Engineer: The target is the protein with UniProt accession Q9XHZ8, and its sequence is: MGDTKVETISRLAQWRIENFGPCSFKKSDPFKVGIWNWHLSIERNRYLSVRLFPELSRVSKEQPPVAKFVLRVSNVGPNRRFYISPVYEKLLRTTDDCVWHVDSSFHGRFTIDVEFLDLKICPVNGGEASPVWPTDATMQSISTQTTLKCLSRMLEESILTDVIIHTADGTLSAHKAILSASSTVFKSMFHHDLMEKESSTIHIDDMSRESCMALLSYLYGNITQEEFWKHRLALLGAANKYDITDLKAACEESLMEDINSSNVLERLQEAWLYQLEKLKKGCLMYLFDFGKIYDVREEISSFFRQADRELMLEMFQEVLSVWKPV

The starting binder is a nanobody with this sequence: EVQLLESGGGEVQPGGSLRLSCAASGFTFSSYVINWYRQAPGKQREWVSSITREGSTNYAASVQGRFTISRDNAKNTLYLQMSSLRAEDTAVYYCAAIGVSGGYEYDYWGQGTLVTVKP

Folding the sequences together gives this model.
């Protein structure tokens, strides 16, 4: 690892300098924060001068950064010293817009940190600067996390549940309000029952208890990636049945990610069944990529014997569009 | 003007069959989840069945396996095929489009059609 590279984590960049003594100037390799590539540079005189600036480009000329940031310099070794800049808030166009003079001389090994507290894109036409990042981890972020924990507890501890779901192999408890807010079908089911104090019962006989719990975990904001992956097909069916459009789209995108020769025909059939245009196109593109249809040659006859006639017509039309005359 | 008009109700013996229809006009029928509800004498209105925009169906436990909801988007018509009818199915049956768009709640209801299952 050369000593010109800057490591970045989120809004923090760190430049580790291994040997600053034989030269009076160093400039870091570029590092990306926001839409810009940035440089740090150091110059040794009586004191250390630290500069932060965007790399000159069309982007930085037309959309210069307005940055709120803090710089830090610390040595490495037994007598560690830290120097911290004021909080700067500056429009940074050139190397001279941010120069920090450290009232001390640093030699050998030391580090320079920059922490970006806020970062905005300044439009050339003089309009209002737009933020690069969403609102920082603040009261909104705390409120969101607290809400997710409350919802998780409501589901796991069955706090004031008002509906019992009978699945193929067990029961679950849930809240009519959560189901109704997430699905117009559930909203319709409970339209007159929302004022009732007694528990209602619904039947979801086409899902296992485990897959239905995955559906509830999604609706309460608690589903893990592992749980989603395991139950993708059941969740797709439920999302279609209960008109949960965002989940249906998420299942579709996930099923597109791992199309292969062992699943492509089944997924094409599922895409037809649920009217999933992106997945259907993905399966067709996979099959008609040269060489790939050979991998399913033994299954394709059985597939065609059982496929919907309109699906077969669409597949033929897609073949014609791929095999255009040159 | 939005209209939902039910038809096909009448008297039937236990175990018999009826087919209800709901003619829709004045809104984009194909863009709605459409429902059947029923209200028996002296009882609250209850949900019977829903059909989504893409044709997926859901049923109340009391009618599962006996009733079939369907839609014909070309004719703007909703259907409820009822079979194996029982005395407890006696009710006024309503067709309804219920939903939320842009933060607004949209409720369209028909006038109802009476189904009587004679004991």
């Amino acid at each position: 690892m050369g000593d010109t590279k800057v490591e970045t984590i989120s809004r923090l960049a760190q430049w580790r300098i291994e040997n600053f003594g034989p030269c009076s100037f160093k400039k870091s390799d570029p590092f990306k924060v926001g839409i810009w590539n940035w440089h740090l540079s150091i110059e040794r005189n009586r004191y250390l001068s630290v500069r932060l600036f965007p790399e000159l480009s069309r982007v930085s000329k037309e959309q210069p950064p307005v940055a709120k940031f803090v710089l830090r310099v610390s040595n490495v070794g037994p007598n560690r010293r830290f120097y911290i800049s004021p909080v700067y808030e500056k429009l940074l166009r050139t190397t001279d817009d941010c120069v920090w003079h450290v009232d001390s001389s640093f030699h050998g090994r030391f580090t320079i940190d920059v922490e970006f507290l806020d970062l905005k894109i300044c439009p050339v036409n003089g309009g209002e600067a737009s933020p690069v990042w969403p609102t920082d981890a603040t009261m909104q972020s705390i409120s969101t996390q607290t809400t997710l924990k409350c919802l998780s507890r409501m589901l796991e501890e069955s706090i004031l549940t008002d509906v019992i779901i009978h699945t193929a192999d067990g029961t679950l408890s849930a809240h009519k309000a959560i189901l109704s807010a997430s699905s117009t079908v559930f909203k319709s089911m409970f339209h007159h029952d929302l004022m009732e104090k007694e528990s209602s019962t619904i039947h979801i006989d086409d899902m296992s208890r485990e897959s239905c719990m995955a559906l509830l975990s999604y609706l309460y904001g608690n589903i893990t990636q592992e749980e989603f992956w395991k139950h993708r097909l059941a969740l797709l069916g439920a999302a279609n049945k209960y008109d949960i459009t965002d989940l249906k789209a998420a299942c579709e995108e996930s099923l597109m990610e791992d199309i292969n020769s062992s699943n492509v025909l089944e997924r094409l059939q599922e895409a037809w069944l649920y009217q999933l245009e992106k997945l259907k196109k993905g399966c067709l593109m996979y099959l008609f990529d040269f060489g790939k249809i050979y991998d399913v040659r033994e299954e394709i006859s059985s597939f065609f014997r059982q496929a919907d006639r309109e699906l077969m017509l669409e597949m033929f039309q897609e073949v014609l569009s791929v095999w255009k005359p040159v | 003007e939005v209209q939902l008009l039910e038809s096909g109700g009448g008297e039937v013996q236990p175990g018999g069959s009826l087919r209800l229809s709901c003619a829709a006009s004045g809104f984009t029928f194909s863009s709605y989840v459409i429902n059947w509800y029923r209200q028996a004498p002296g009882k609250q209105r209850e949900w019977v069945s829903s059909i989504t925009r893409e044709g997926s169906t859901n049923y109340a436990a009391s009618v599962q396996g006996r009733f079939t909801i369907s839609r014909d988007n070309a004719k703007n018509t909703l259907y409820l095929q009822m079979s194996s009818l029982r005395a407890e199915d006696t009710a006024v049956y309503y067709c309804a489009a219920i939903g939320v768009s842009g933060g607004y709640e949209y409720d369209y209801w028909g006038q109802g059609t009476l189904v009587t299952v004679k004991p």

Analyst: All structures and binding effects here are computed rather than measured, and would take experiments to confirm.

Engineer: True or false: relative to the starting nanobody, our first template, Thr52Asn/Ile98Thr would favor binding to the target.

Analyst: False; it is predicted to disfavor binding strongly. In the template, Thr52 in CDR2 only grazes the target's Val185, Asn240, Lys241 and Asp243, while Ile98 in CDR3 rests against target His191. The variant has no reliable modelled placement, so its contacts cannot be read. A smaller, more polar residue at 98 may sacrifice useful packing, but this pair alone cannot show which mutation does the damage. The template stays.

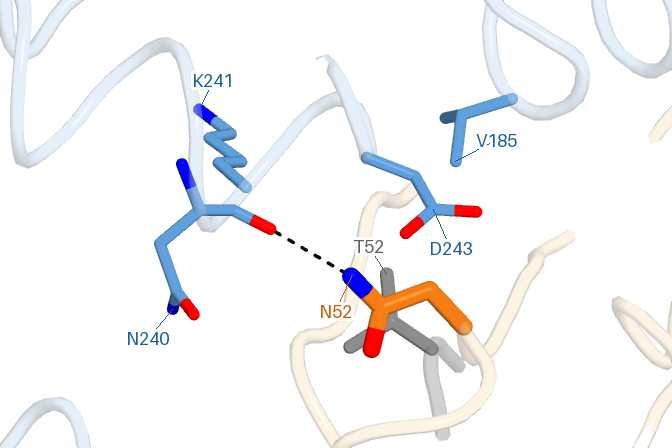
Thr52Asn is shown with the old side chain in gray, the new one in orange, and target Val185, Asn240, Lys241 and Asp243 in blue. Dashes in these pictures mark polar contacts in a single prediction; the text goes by what most predictions agree on, which may be fewer bonds.

Engineer: With Asn58Glu, in CDR2, is binding tightened or loosened?

Analyst: Greatly loosened, by the look of the prediction. The binder's Asn58 lies against target Val185, Met189, Lys241 and Tyr242, and hydrogen-bonds to the backbone of Lys241. With glutamate, no trustworthy arrangement emerges. A longer, charged side chain probably fits poorly among these partly nonpolar neighbors, and it cannot donate a hydrogen bond as the amide can. We keep Asn58.

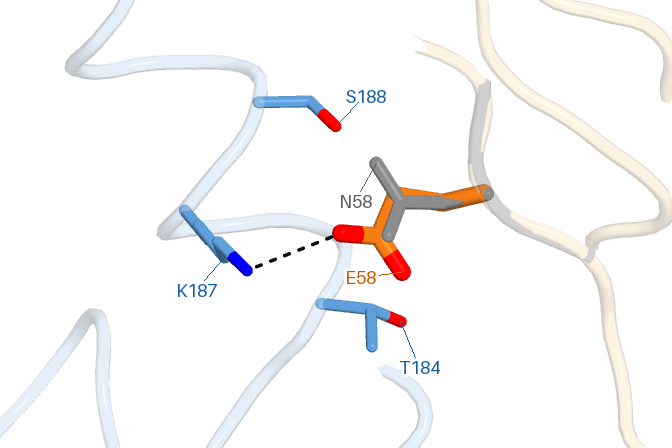
Asn58Glu is shown with target Thr184, Lys187 and Ser188, with the old binder overlaid on the new pose.

Engineer: How should the Ser50Thr/Val100Trp variant be ranked against the template?

Analyst: Above it in predicted binding. In CDR2, Ser50 only brushes target Val185 and Ser188, whereas threonine, with its extra methyl group, settles against Val185. In CDR3, Val100 contacts target Lys187, while tryptophan keeps that contact and spreads across Ala181, Ser182, Ser183 and Thr184. Elsewhere, the binder's Trp109 gains contact with target His192, and its Glu54 comes close to the like charge of target Asp243. Broader packing plausibly explains the gain, though neither mutation can be credited separately. Both enter the template.

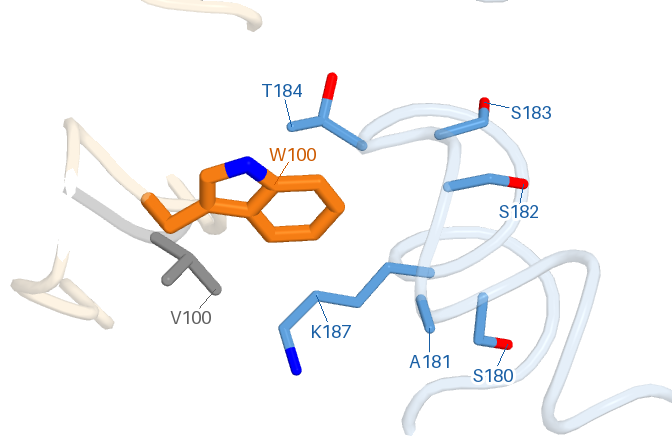
Val100Trp is shown with target Ser180 through Thr184 and Lys187, with the old binder overlaid on the new pose.

Engineer: What happens to binding in the Asn35Gly variant?

Analyst: It is expected to go down. Asn35 in CDR1 hydrogen-bonds to Ser188 on a target helix, and glycine makes no lasting contact. The binder's Tyr37 and Thr50 pick up hydrogen bonds to that serine, but Tyr37 loses its packing against target His191 and His192, and Thr50 leaves target Val185. Removing the side chain seems to draw its neighbors away from useful contacts. The template is unchanged.

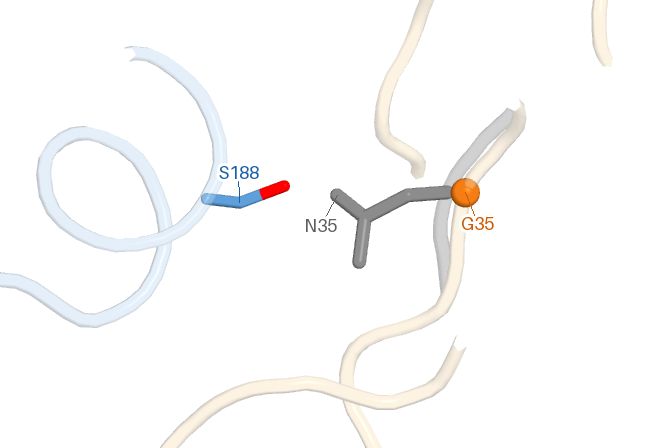
Asn35Gly is shown with target Ser188.

Engineer: True or false: relative to the template, Ser101Val would favor binding.

Analyst: False; predicted binding is about the same. Ser101 in CDR3 has no consistent partner, while valine reaches target Val70 and Ile84. The binder's Thr28 and Gln44 add hydrogen bonds to the target backbone at Ile84 and His192, respectively, and its Ser31 meets target Pro86. However, the salt bridge from binder Glu105 to target Lys187 disappears. The changes may offset each other or simply matter little. Ser101 stays.

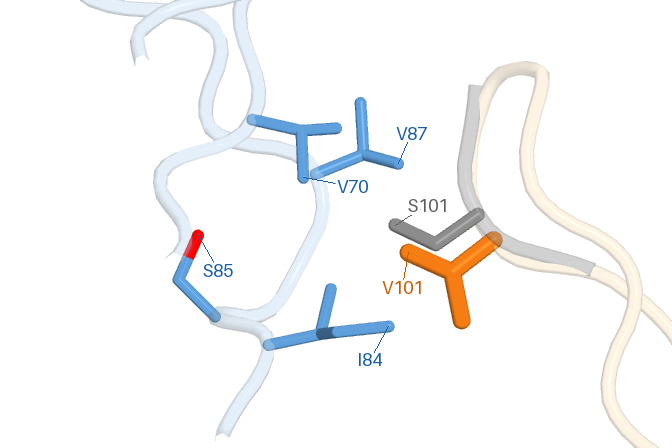
Ser101Val is shown with target Val70, Ile84, Ser85 and Val87.

Engineer: With Asn35Gln, is binding tightened or loosened?

Analyst: Loosened sharply, according to the prediction. Glutamine carries the same amide with which Asn35 bonds to target Ser188, yet the variant cannot be placed on the target with confidence. Its extra methylene may be more than this spot can accommodate. The mutation is dropped.

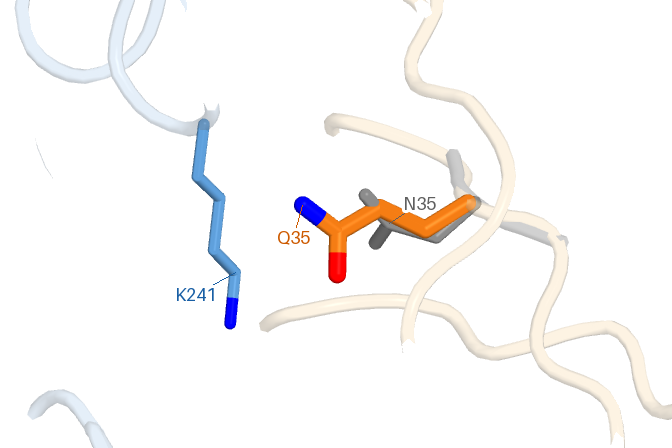
Asn35Gln is shown with target Lys241, with the old binder overlaid on the new pose.

Engineer: Where should the Asn35Ser variant rank against the template?

Analyst: Above it, as computed. Serine keeps the hydrogen bond to target Ser188, so the contacts alone do not explain the gain. Taken with glycine and glutamine, it suggests that this position suits a compact polar group, long enough to reach its partner without crowding it. Ser35 joins the template.

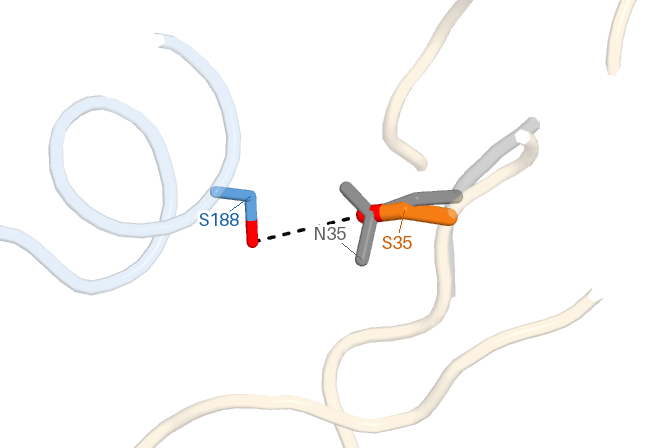
Asn35Ser is shown with target Ser188.

Engineer: What happens to binding with Glu54Asn, in CDR2?

Analyst: It is predicted to stay put. Glu54 sits near the target's negatively charged Asp243, and its backbone hydrogen-bonds to target Gln275. Asparagine removes that charge pairing, bonds to target Asn240 and leans on Gln275. The binder's Val33 also meets target Asp243, and its Gln44 bonds to the backbone of target His192, while its Trp109 loses contact with target His191. Relieving the apparent repulsion brings no clear net benefit, so the template stands.

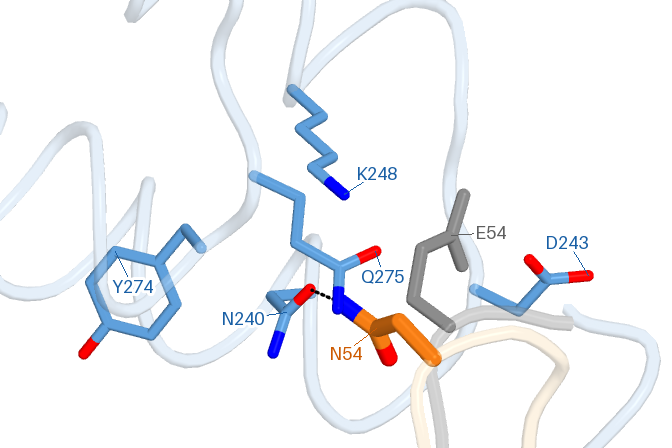
Glu54Asn is shown with target Asn240, Asp243, Lys248, Tyr274 and Gln275.

Engineer: True or false: Glu54Pro would favor binding relative to the template.

Analyst: False; modelled binding is essentially unaffected. Proline also removes the charge, but gives up the backbone hydrogen bond and only skims target Asn240, Lys248 and Gln275. Binder Thr52 gains packing against target Asp243, while binder Asn58 loses its packing against target Lys241. The loop appears to tolerate a rigid residue here without profiting from it. Proline is not carried forward.

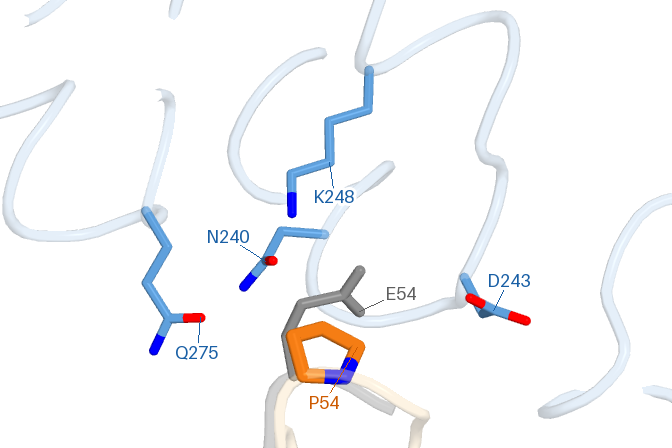
Glu54Pro is shown with target Asn240, Asp243, Lys248 and Gln275.

Engineer: With Thr52Asn on its own, is binding tightened or loosened?

Analyst: Loosened, going by the prediction. In place of threonine's light contacts, asparagine hydrogen-bonds to the backbone of target Asn240, and binder Trp100 extends to target Ser180. But the binder's Tyr37, Trp47 and Asn58 lose packing against target His191, Ser188 and Val185, respectively. The new bond may come at the price of a poorer fit elsewhere. This mutation could have contributed to the earlier double variant's loss, although the template differs now. Thr52 stays.

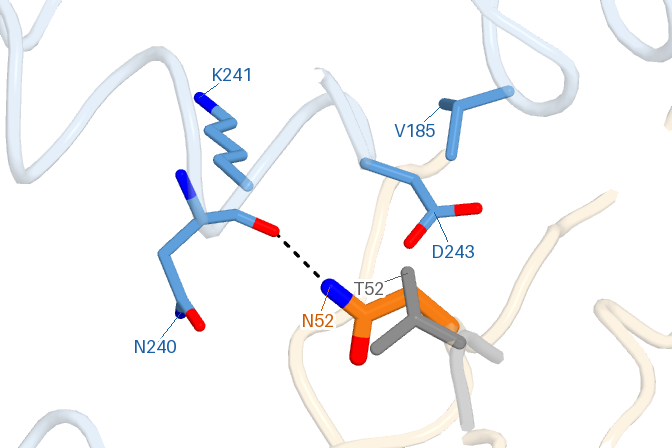
Thr52Asn is shown with target Val185, Asn240, Lys241 and Asp243.

Engineer: How should the Glu54Thr variant be ranked against the template?

Analyst: Slightly above it in predicted binding. Threonine removes the negative charge near target Asp243, hydrogen-bonds to Asn240 and rests on Gln275, while binder Val33 gains contact with Asp243. Asparagine makes those same contacts without improving, so they cannot be the whole explanation. One difference is that binder Trp109 keeps its contact with target His191 here, which might account for the small edge. Thr54 enters the template.

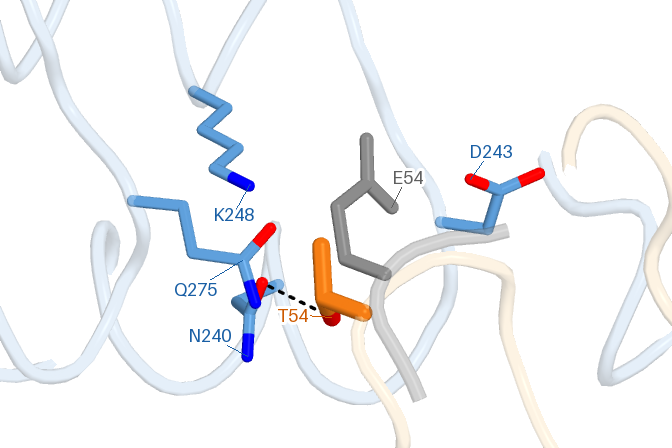
Glu54Thr is shown with target Asn240, Asp243, Lys248 and Gln275.

Engineer: What happens to binding in the Asn58Leu variant?

Analyst: It likely goes down, as modelled. Leucine retains packing against target Val185 and Lys241 and adds Tyr242, but cannot make asparagine's hydrogen bond to the Lys241 backbone. The binder's Thr54 and Ser56 gain packing nearby, while its Val33 leaves target Thr184 and its Ser35 loses the bond to target Ser188. Together with the glutamate result, this suggests that position 58 needs a neutral hydrogen-bonding group as well as a snug fit. Asn58 remains.

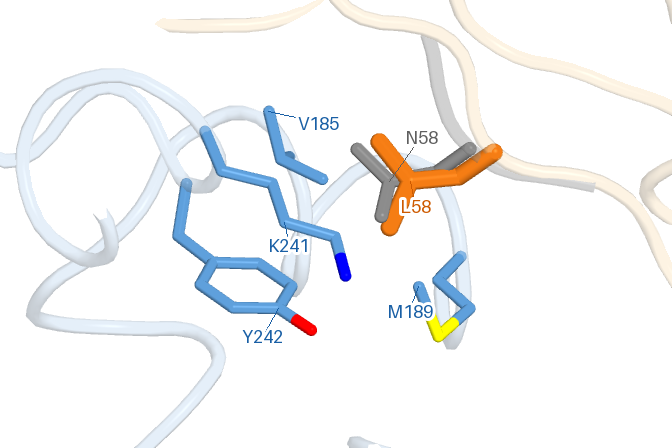
Asn58Leu is shown with target Val185, Met189, Lys241 and Tyr242.

Engineer: True or false: relative to the template, Thr54Tyr would favor binding.

Analyst: False; it is expected to disfavor binding. Tyrosine lies against target Lys248 and Gln275 and bonds to Gln275 through its backbone, and binder Asn58 gains contact with target Tyr242. Threonine's hydrogen bond to target Asn240 is lost. Glutamate and proline also lack that bond at little cost, so the ring's bulk may be part of the problem. We keep Thr54.

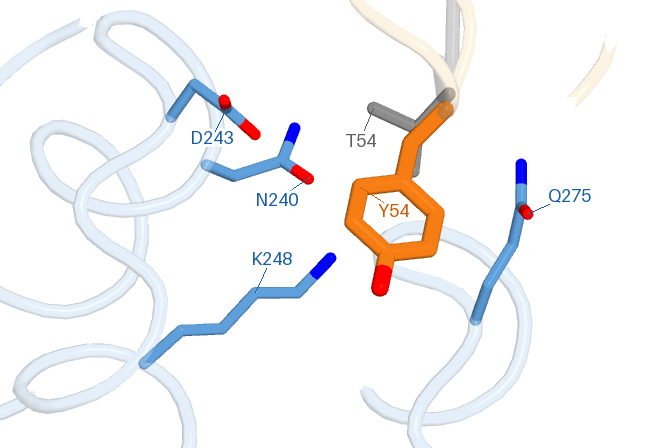
Thr54Tyr is shown with target Asn240, Asp243, Lys248 and Gln275.

Engineer: With Glu105Asp, in CDR3, is binding tightened or loosened?

Analyst: Seemingly neither, in the prediction. Glu105 has no stable target contact in this template, and the shorter aspartate only brushes target Lys187. The binder's Gln44 gains contact with target Glu196, while its Val33 and Tyr37 lose packing against target Thr184 and His191. Even the bond from binder Ser35 to target Ser188 drops out, which cautions against resting an explanation on any single contact. The template stays.

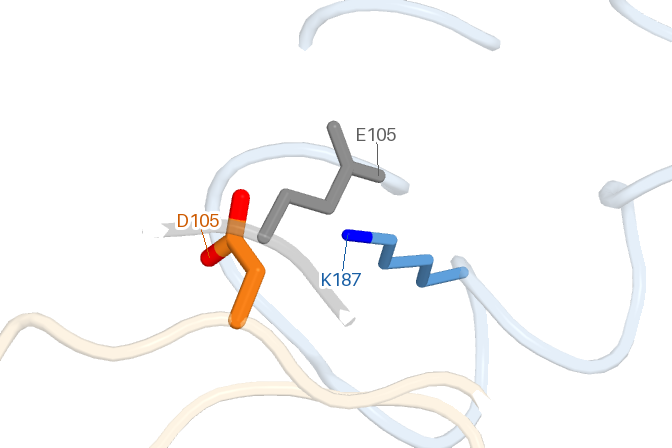
Glu105Asp is shown with target Lys187.

Engineer: Which design comes out best overall?

Analyst: The one carrying Asn35Ser/Ser50Thr/Glu54Thr/Val100Trp. Its predicted binding is far better than the starting nanobody's, with moderate confidence in the modelled interface. Its sequence is: EVQLLESGGGEVQPGGSLRLSCAASGFTFSSYVISWYRQAPGKQREWVSTITRTGSTNYAASVQGRFTISRDNAKNTLYLQMSSLRAEDTAVYYCAAIGWSGGYEYDYWGQGTLVTVKP

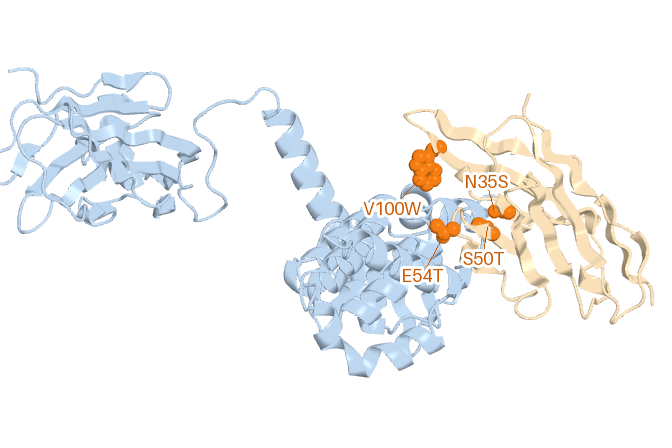
The whole final complex is shown with the target in pale blue, the binder in pale orange, and side chains that differ from the start as orange spheres.

Engineer: What does this target want from a binder?

Analyst: The predictions favor broad packing along the target's largely helical stretch from Ala181 to His192. The binder supplies it through Trp100 and Thr50, supported as a pair, alongside Val33, Ile98 and the framework aromatics Tyr37, Trp47 and Trp109. Facing target Ser188, they favor a small polar side chain at 35, with serine the best of those tried.

Around target Asn240 to Asp243, the favored CDR2 has Asn58 bonding to the backbone, threonine at 52 and, by a slight margin, threonine at 54. Binder Arg53 forms a salt bridge with target Asp243 and binder Ser56 bonds to target Asn240, though no variant tests either.

The predictions argue against glycine or glutamine at 35, asparagine at 52, tyrosine at 54, and glutamate or leucine at 58, and are indifferent to the mutations tried at 101 and 105. They tend to favor new contacts that leave the existing packing intact.